Client: The target is growth inhibitor PemK: MPLLYQPKEGSVLICDFRGYEVPEMIKVRPVVVIRKHRTNSFLVTVVPLSTTAPDRVLEHHLQLPSHLQGASPICWAKCDMVATVSLSRLDRIKSRDRQGKRVYLISQLETDEFHAIKAAVRRALGL

The starting nanobody, numbered sequentially rather than by an antibody scheme, is: DVQLQASGGGSVQAGGSLRLSCVASQNVSRFYVMGWYRQVPGSQRERVALISGDRTEYAGSVEGRFTISRDNAKNSIYLQMNNLKPEDSAVYYCRAIRNSVYWGQGTQVTVSS

Backbone model:
């Protein structure tokens, strides 16, 4: 089901970066919503998450506890790879409940994790 | 690697004050966020106060009573806790985020009525 409303800032979801070109983000991956677009309710700004550590860890790469049920316990936020995307690219995280049934959810970062991501984005963008 | 050491806990009567310290093994200016958390046995760890750059943020239950501060020269953050209440009794932990999340060991605060 497509999202009807902008997710809350700090939300973790899945994003399909179809139509981007190598070496941009070009595949489906988890993201954190860092900003709701203020004048277009169909847009949000996101930062990608990865279960793969960067080849070289830089100051804007944050290793965080994963907020993806059934995923790796750790993820990396790549805070220089900021993108503004439409809600149509976003989907809920596929997970399983206690009985093994497929469920769909949106996760939320801890407040300090969210603040750290925004600070790292600021550093990465030279702001 | 990064090490955080929290201290300054103790026992105090309600209405009293305590000051917690957290000393980092590296420059505290290198962290994107530092803060204090507390936990009562059987409960989830709860955010108490955060500091990021010049900005501070507090849990509603402590706002106006607790103050977080940073001293870059001493590689430390502090939590000044005033007008303590029995519900403030908990183990207090410092936490910092740079490239990873780091936790200090806890320091016990006990407030008697």
């Amino acid at each position: 089901m497509p999202l009807l409303y902008q997710p809350k800032e700090g939300s973790v979801l899945i994003c399909d970066f179809r139509g981007y070109e190598v070496p941009e983000m070009i595949k489906v991956r988890p993201v954190v919503v860092i900003r709701k677009h203020r004048t277009n309710s169909f847009l949000v700004t996101v930062v990608p998450l990865s279960t793969t550590a960067p080849d070289r860890v830089l100051e804007h790469h944050l290793q965080l506890p994963s907020h993806l049920q059934g995923a790796s316990p750790i993820c990396w936020a790549k805070c220089d790879m900021v993108a503004t995307v439409s809600l149509s690219r976003l989907d809920r995280i596929k997970s399983r409940d206690r009985q093994g049934k497929r469920v769909y959810l949106i996760s939320q970062l801890e407040t300090d994790e969210f603040h750290a991501i925004k600070a790292a984005v600021r550093r990465a963008l030279g702001l | 690697d990064v090490q955080l050491q929290a201290s300054g806990g103790g026992s105090v009567q309600a209405g009293g004050s305590l000051r917690l310290s957290c000393v980092a093994s590296q420059n505290v200016s290198r962290f994107y966020v530092m803060g204090w958390y507390r936990q009562v046995p059987g409960s989830q760890r709860e955010r108490v106060a955060l500091i990021s750059g010049d900005r501070t943020e507090y849990a509603g239950s402590v706002e106006g009573r607790f103050t977080i501060s940073r001293d870059n020269a001493k590689n430390s953050i502090y939590l000044q806790m005033n007008n303590l209440k029995p519900e403030d009794s908990a183990v207090y932990y410092c936490r910092a985020i740079r490239n990873s999340v780091y936790w200090g060991q806890g320091t016990q605060v006990t407030v008697s009525s």

Consultant: Every structure and effect discussed here is a computed prediction, not a measurement.

Client: What does L50A+S100E do to the nanobody?

Consultant: Leu50 in CDR2 rests against the target's Thr111 and Asp112, while Ser100 in CDR3 hydrogen-bonds to its Gln63. The pair is predicted to improve binding and becomes the template for further mutations. Ala50 only grazes Asp112, and Glu100 lies against Gln63. Framework Arg47 gains a salt bridge to Asp112, perhaps because the smaller alanine leaves room, while the nanobody's Arg95 and Ile97 lose touch with Glu113.

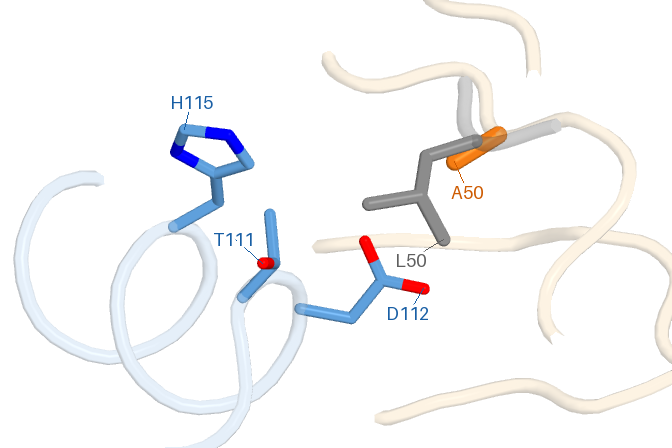
L50A beside target Thr111, Asp112 and His115, with the old side chain gray, the new one orange and target residues blue. Throughout, dashed lines are the polar contacts of just the one model drawn; some don't hold up in repeat predictions, and the text doesn't count them.

Client: What about R95K+I97L+N99L, all in CDR3?

Consultant: Arg95 forms salt bridges with the target's Glu110 and Asp112, and Ile97 touches Asp112 and Ala116. Asn99 sits against Val57 and hydrogen-bonds to the backbone of Leu58, His61 and Gln63. This variant is predicted to be very damaging, with no reliable placement on PemK. Leucine cannot make asparagine's side-chain hydrogen bonds, which may contribute.

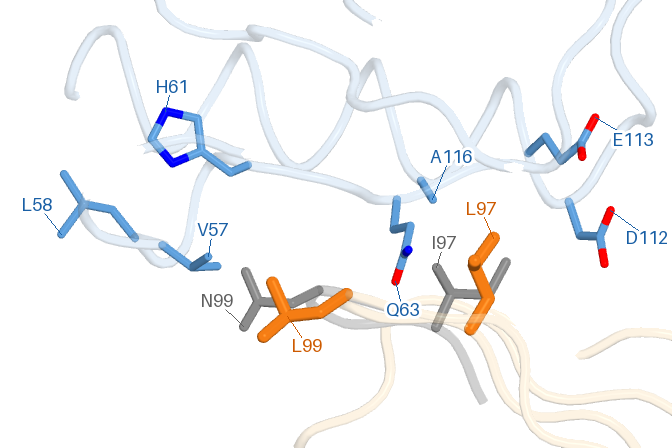
N99L and I97L with target Val57, Leu58, His61, Gln63, Asp112 and Ala116.

Client: And swapping charges with R95E+E100K?

Consultant: Arg95 pairs with the target's acidic residues, and Glu100 contacts its Gln63. The variant underperforms badly in silico and yields no trustworthy complex. Glu95 would plausibly repel Glu110 and Asp112, though Lys100 may share the blame.

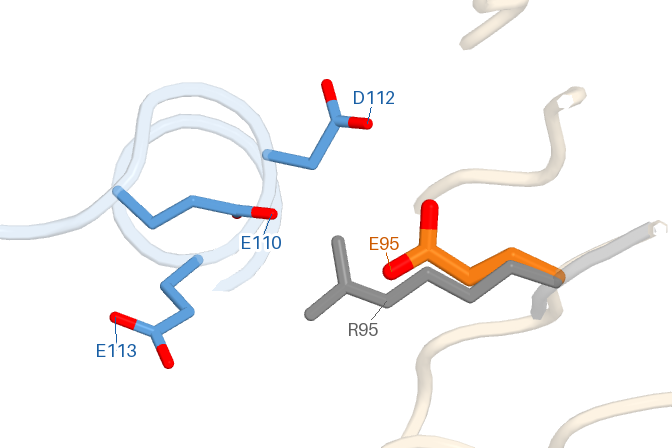
R95E laid onto the template's pose, near target Glu110, Asp112 and Glu113.

Client: How does Y32V+N99F fare?

Consultant: Tyr32 in CDR1 covers the target's Leu62, Ala116, Ala119 and Ala120 and hydrogen-bonds to the Glu59 backbone. Asn99 bonds to the backbone nearby. Replacing both is predicted to impair binding severely, leaving the arrangement uncertain. Valine probably covers too little of that nonpolar patch, and phenylalanine has no polar group to replace the amide.

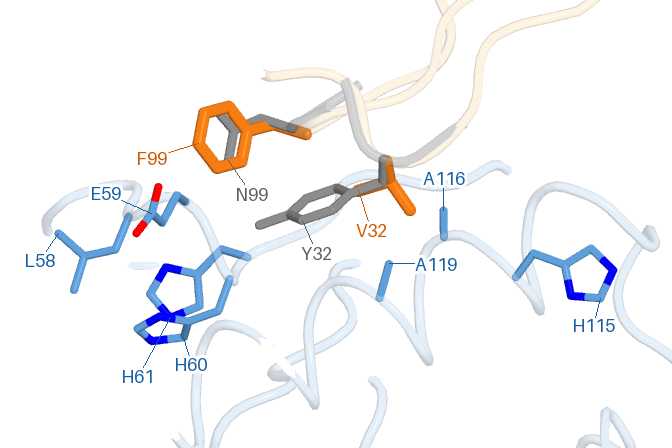
N99F and Y32V laid onto the template's pose, with target Leu58, Glu59, His61, Ala116 and Ala119.

Client: What happens with Y32F+R95K?

Consultant: Tyr32 supplies a ring and a hydrogen bond, and Arg95 reaches both Glu110 and Asp112 on the target. These conservative mutations are predicted to be harmful. Phe32 keeps the nonpolar contacts and adds Arg123, which also bonds to the backbone of the nanobody's Arg30. However, the Glu59 bond disappears, and Lys95 bridges only to Asp112. The missing hydroxyl, the lost Glu110 pairing or both could explain the decline.

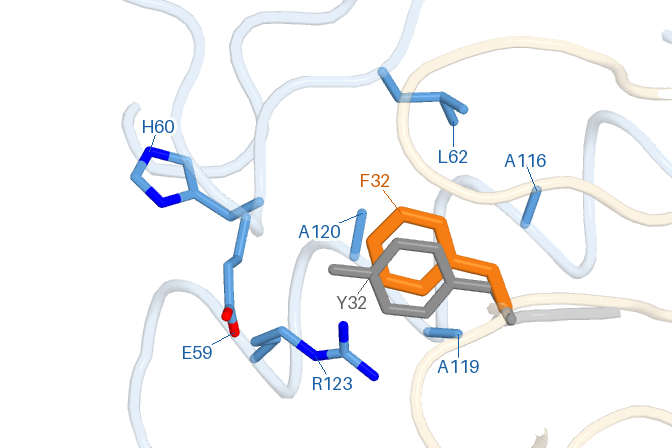
Y32F among target Glu59, Leu62, Ala116, Ala119, Ala120 and Arg123.

Client: Suppose the aromatic ring moves along CDR1, with Y32S+V33W?

Consultant: Tyr32 lies on the target's alanine-rich helix, and Val33 meets Asp112, His115 and Ala116 there. The prediction is that this is highly damaging, and no dependable complex emerges. Serine likely leaves the nonpolar patch bare, while tryptophan may be too large for valine's place.

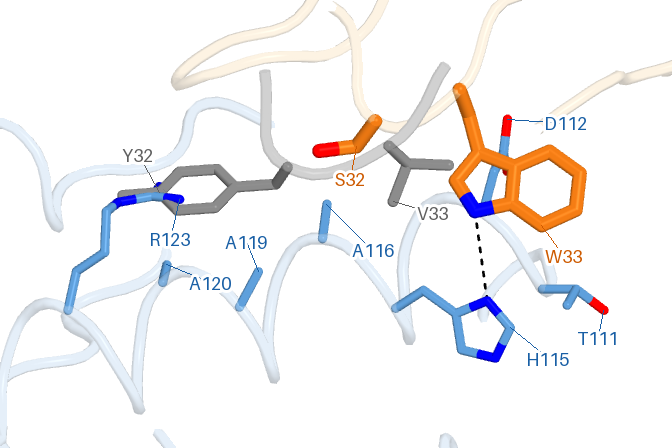
Y32S and V33W with target Asp112, His115, Ala116, Ala119 and Ala120.

Client: What of V33F+G53F+E100A?

Consultant: Val33 sits against that helix, Gly53 in CDR2 has no consistent partner, and Glu100 touches the target's Gln63. In silico the variant falls far below the template, without a convincing docking position. Crowding at position 33 would fit the tryptophan result, but neither variant isolates it.

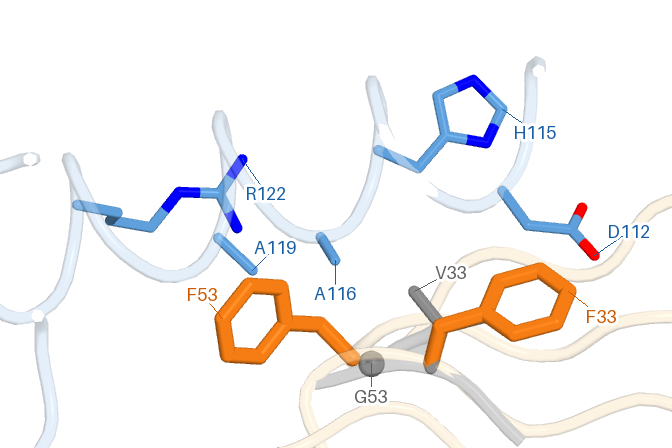
V33F and G53F with target Asp112, His115, Ala116, Ala119 and Arg122.

Client: And E57G+R95Q+I97P?

Consultant: Glu57 in CDR2 leans on the target's His115 and hydrogen-bonds to it. Arg95 holds the salt bridges, and Ile97 contacts Asp112 and Ala116. The combination is predicted to be very harmful, with the complex unresolved. It removes a hydrogen-bonding side chain and a positive charge, and proline may also distort the start of CDR3.

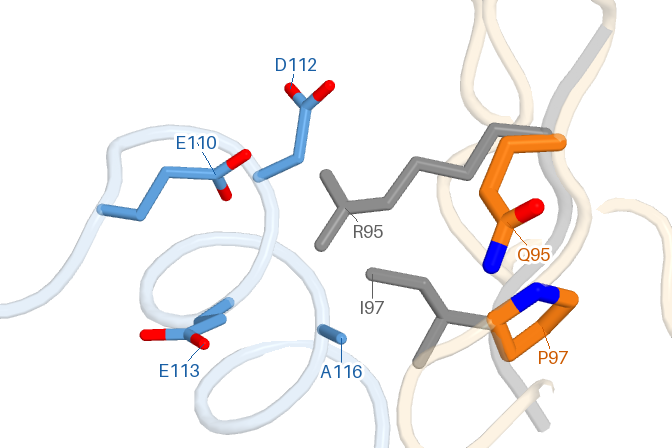
I97P and R95Q laid onto the template's pose, with target Glu110, Asp112, Glu113 and Ala116.

Client: What does A50E+R98I give?

Consultant: Ala50 just brushes the target's Asp112, and Arg98 in CDR3 hardly reaches its Leu62. Predicted binding is greatly impaired, and the nanobody finds no clear position. The old contacts explain little, but Glu50 would put a negative charge near Asp112 and might compete for Arg47.

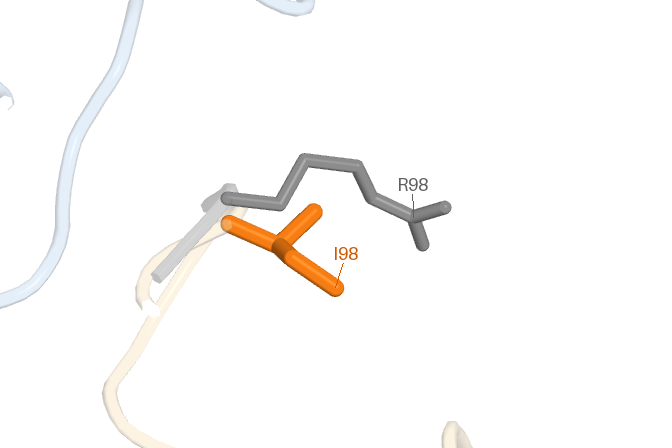
R98I laid onto the template's pose, with no target residue close enough to draw.

Client: How about A50N+E57D?

Consultant: Ala50 lies at the edge of the target's Asp112, and Glu57 bonds to its His115. This pair underperforms sharply in silico, giving no credible complex. Aspartate may be too short to reach His115, and asparagine could crowd the space that alanine opened.

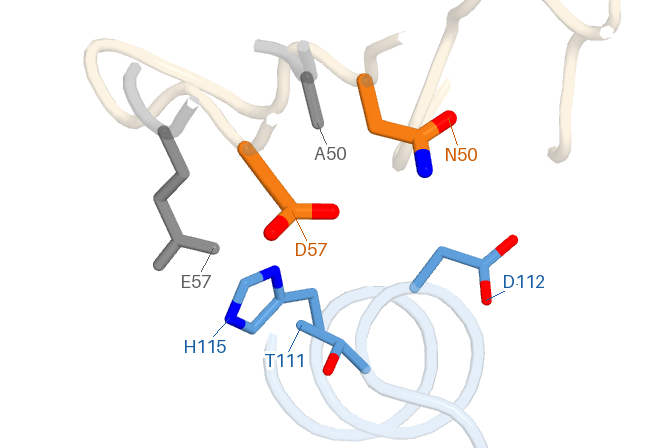
E57D and A50N with target Thr111, Asp112 and His115.

Client: And Y32P+R95Y?

Consultant: Tyr32 spans the target's Glu59 loop and helix, while Arg95 engages the acidic patch. Changing them is predicted to be severely damaging, and the placement becomes unreliable. Proline offers neither aromatic surface nor hydroxyl, and tyrosine cannot form a salt bridge, so both contact sites probably suffer.

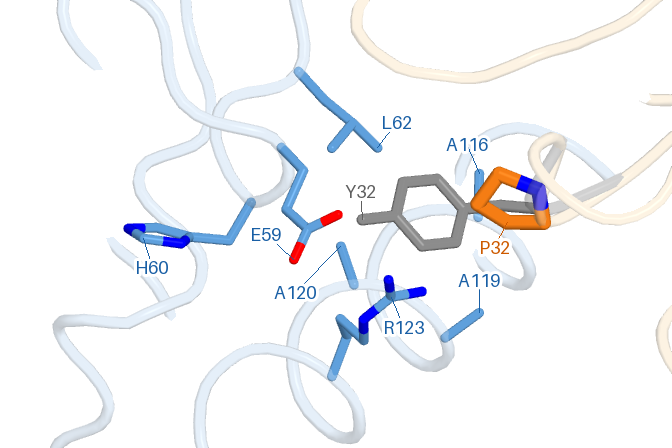
Y32P laid onto the template's pose, with target Glu59, Leu62, Ala116, Ala119 and Ala120.

Client: What comes of R30S+S52Y?

Consultant: Neither Arg30 in CDR1 nor Ser52 in CDR2 touches the target consistently. The pair is predicted to be advantageous and becomes the template. Ser30 still has no steady partner, but Tyr52 lies against the target's His115 and hydrogen-bonds to it. That new contact is the likelier source of the gain, since tyrosine offers histidine both a ring and a polar group. Arg95 now bridges only to Glu110.

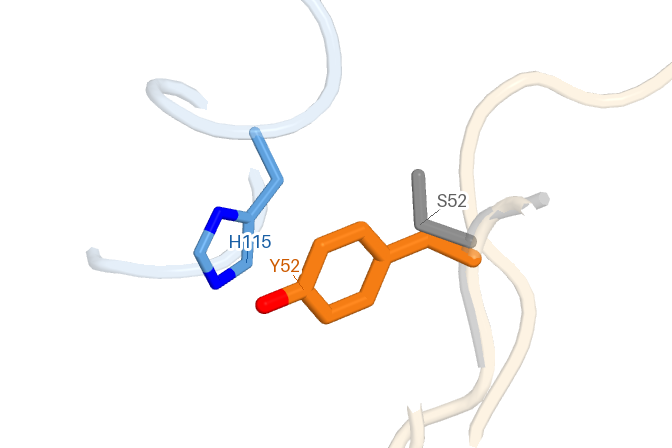
S52Y beside target His115.

Client: On that template, what does R95Y+R98M do?

Consultant: Arg95 pairs with the target's Glu110, and Arg98 skims its Leu62. The mutations are predicted to impair binding greatly. Tyr95 hydrogen-bonds to Asp112 instead, and Met98 remains marginal. The nanobody's Tyr52 gains Asp112 and its Glu57 gains Thr111, but Tyr32 loses the Glu59 bond and Val33 leaves His115 and Ala116. Losing the salt bridge may let the nanobody shift, at a cost the new contacts do not repay.

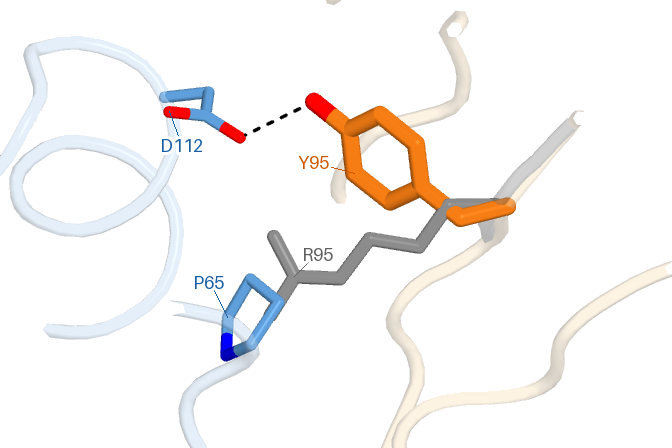
R95Y with target Pro65 and Asp112, with the template laid onto the variant's pose.

Client: What about R98K+E100D+V101S in CDR3?

Consultant: Arg98 has only a glancing contact with the target's Leu62. Glu100 rests on Gln63, which Val101 scarcely reaches. This variant outperforms the template in silico and replaces it. Lys98 stays peripheral and Ser101 has no lasting contact, but Asp100 both touches Gln63 and hydrogen-bonds to it. The shorter acid may line up better with the glutamine, although its contribution is not isolated.

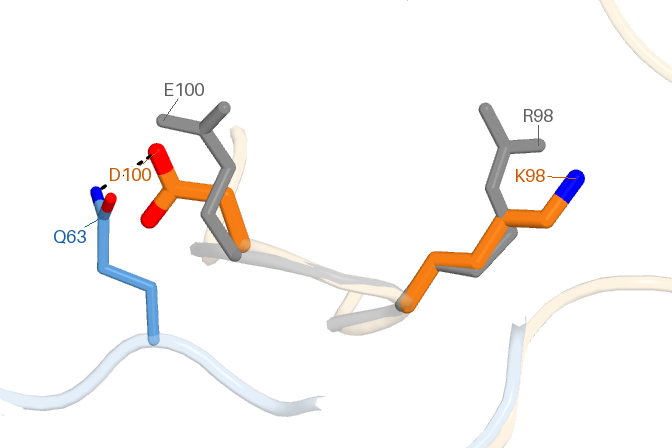
E100D and R98K with target Gln63.

Client: How does Y32I+Y52N compare?

Consultant: Tyr32 covers the target's nonpolar patch and bonds to Glu59, while Tyr52 engages His115. Losing both is predicted to be strongly harmful, with no well-defined complex. Isoleucine is hydrophobic but lacks a hydroxyl, and asparagine is polar but short, so each probably replaces only part of what tyrosine provides.

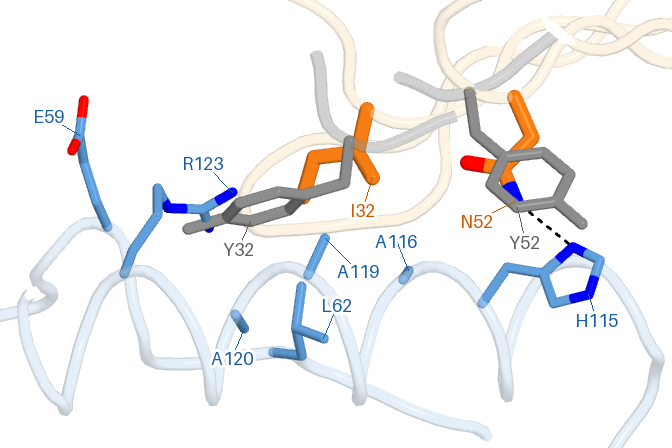
Y32I and Y52N with target Glu59, Leu62, His115, Ala116, Ala119 and Ala120.

Client: And Y32R+Y52F+R95N?

Consultant: Tyr32, Tyr52 and Arg95 hydrogen-bond or pair with the target's Glu59, His115 and Glu110, respectively. The variant does far worse in silico, and its position on PemK is uncertain. Arg32 would bring charge to a nonpolar surface, Phe52 lacks the hydroxyl, and Asn95 is uncharged. Any of these could matter.

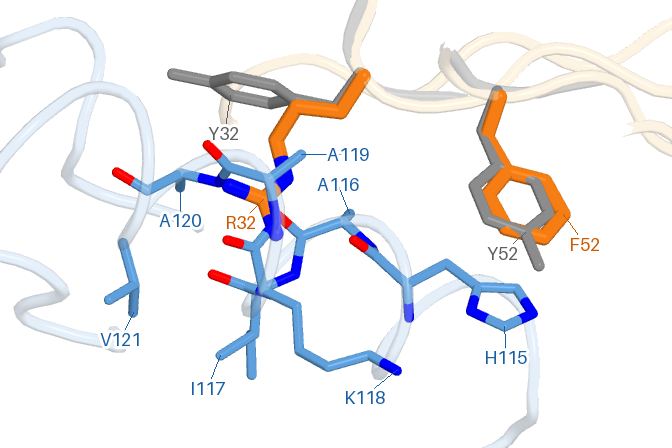
Y32R and Y52F laid onto the template's pose, with target His115, Ala116, Ala119 and Ala120.

Client: Which design comes out best overall?

Consultant: It carries R30S+L50A+S52Y+R98K+S100D+V101S and far outperforms the starting nanobody in silico, with a confidently predicted interface: DVQLQASGGGSVQAGGSLRLSCVASQNVSSFYVMGWYRQVPGSQRERVAAIYGDRTEYAGSVEGRFTISRDNAKNSIYLQMNNLKPEDSAVYYCRAIKNDSYWGQGTQVTVSS

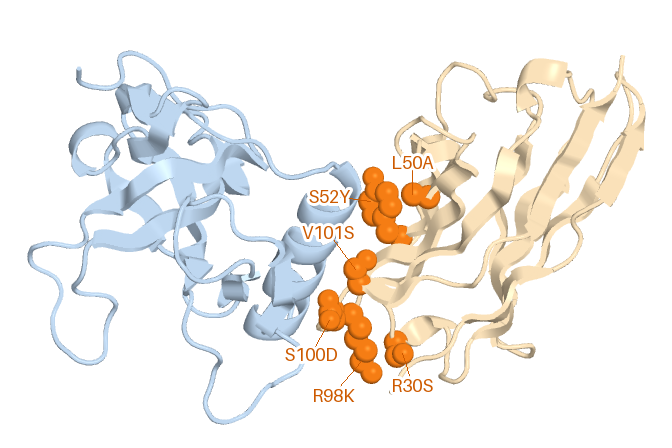
The whole final complex, with the target pale blue, the nanobody pale orange and side chains that differ from the start as orange spheres.

Client: So what does PemK want from a binder?

Consultant: The predictions favor tyrosine at nanobody position 32, covering the target's Leu62 and helix alanines while bonding to the Glu59 backbone. Compact hydrophobic Val33 and Ile97 sit against the same helix. For the target's acidic patch, they favor Arg95 facing Glu110, with framework Arg47 and Tyr37 on Asp112 and a small residue at position 50. The target's His115 suits Tyr52 and Glu57, its backbone around Leu58 and His61 suits Asn99, and its Gln63 suits a short hydrogen-bonding side chain such as Asp100.

They disfavor replacing Tyr32, Arg95 or Asn99, putting large aromatics at position 33, adding acids opposite Glu110 and Asp112, and weakening the contacts with His115. Because every variant combines mutations, these preferences for individual positions remain inferences.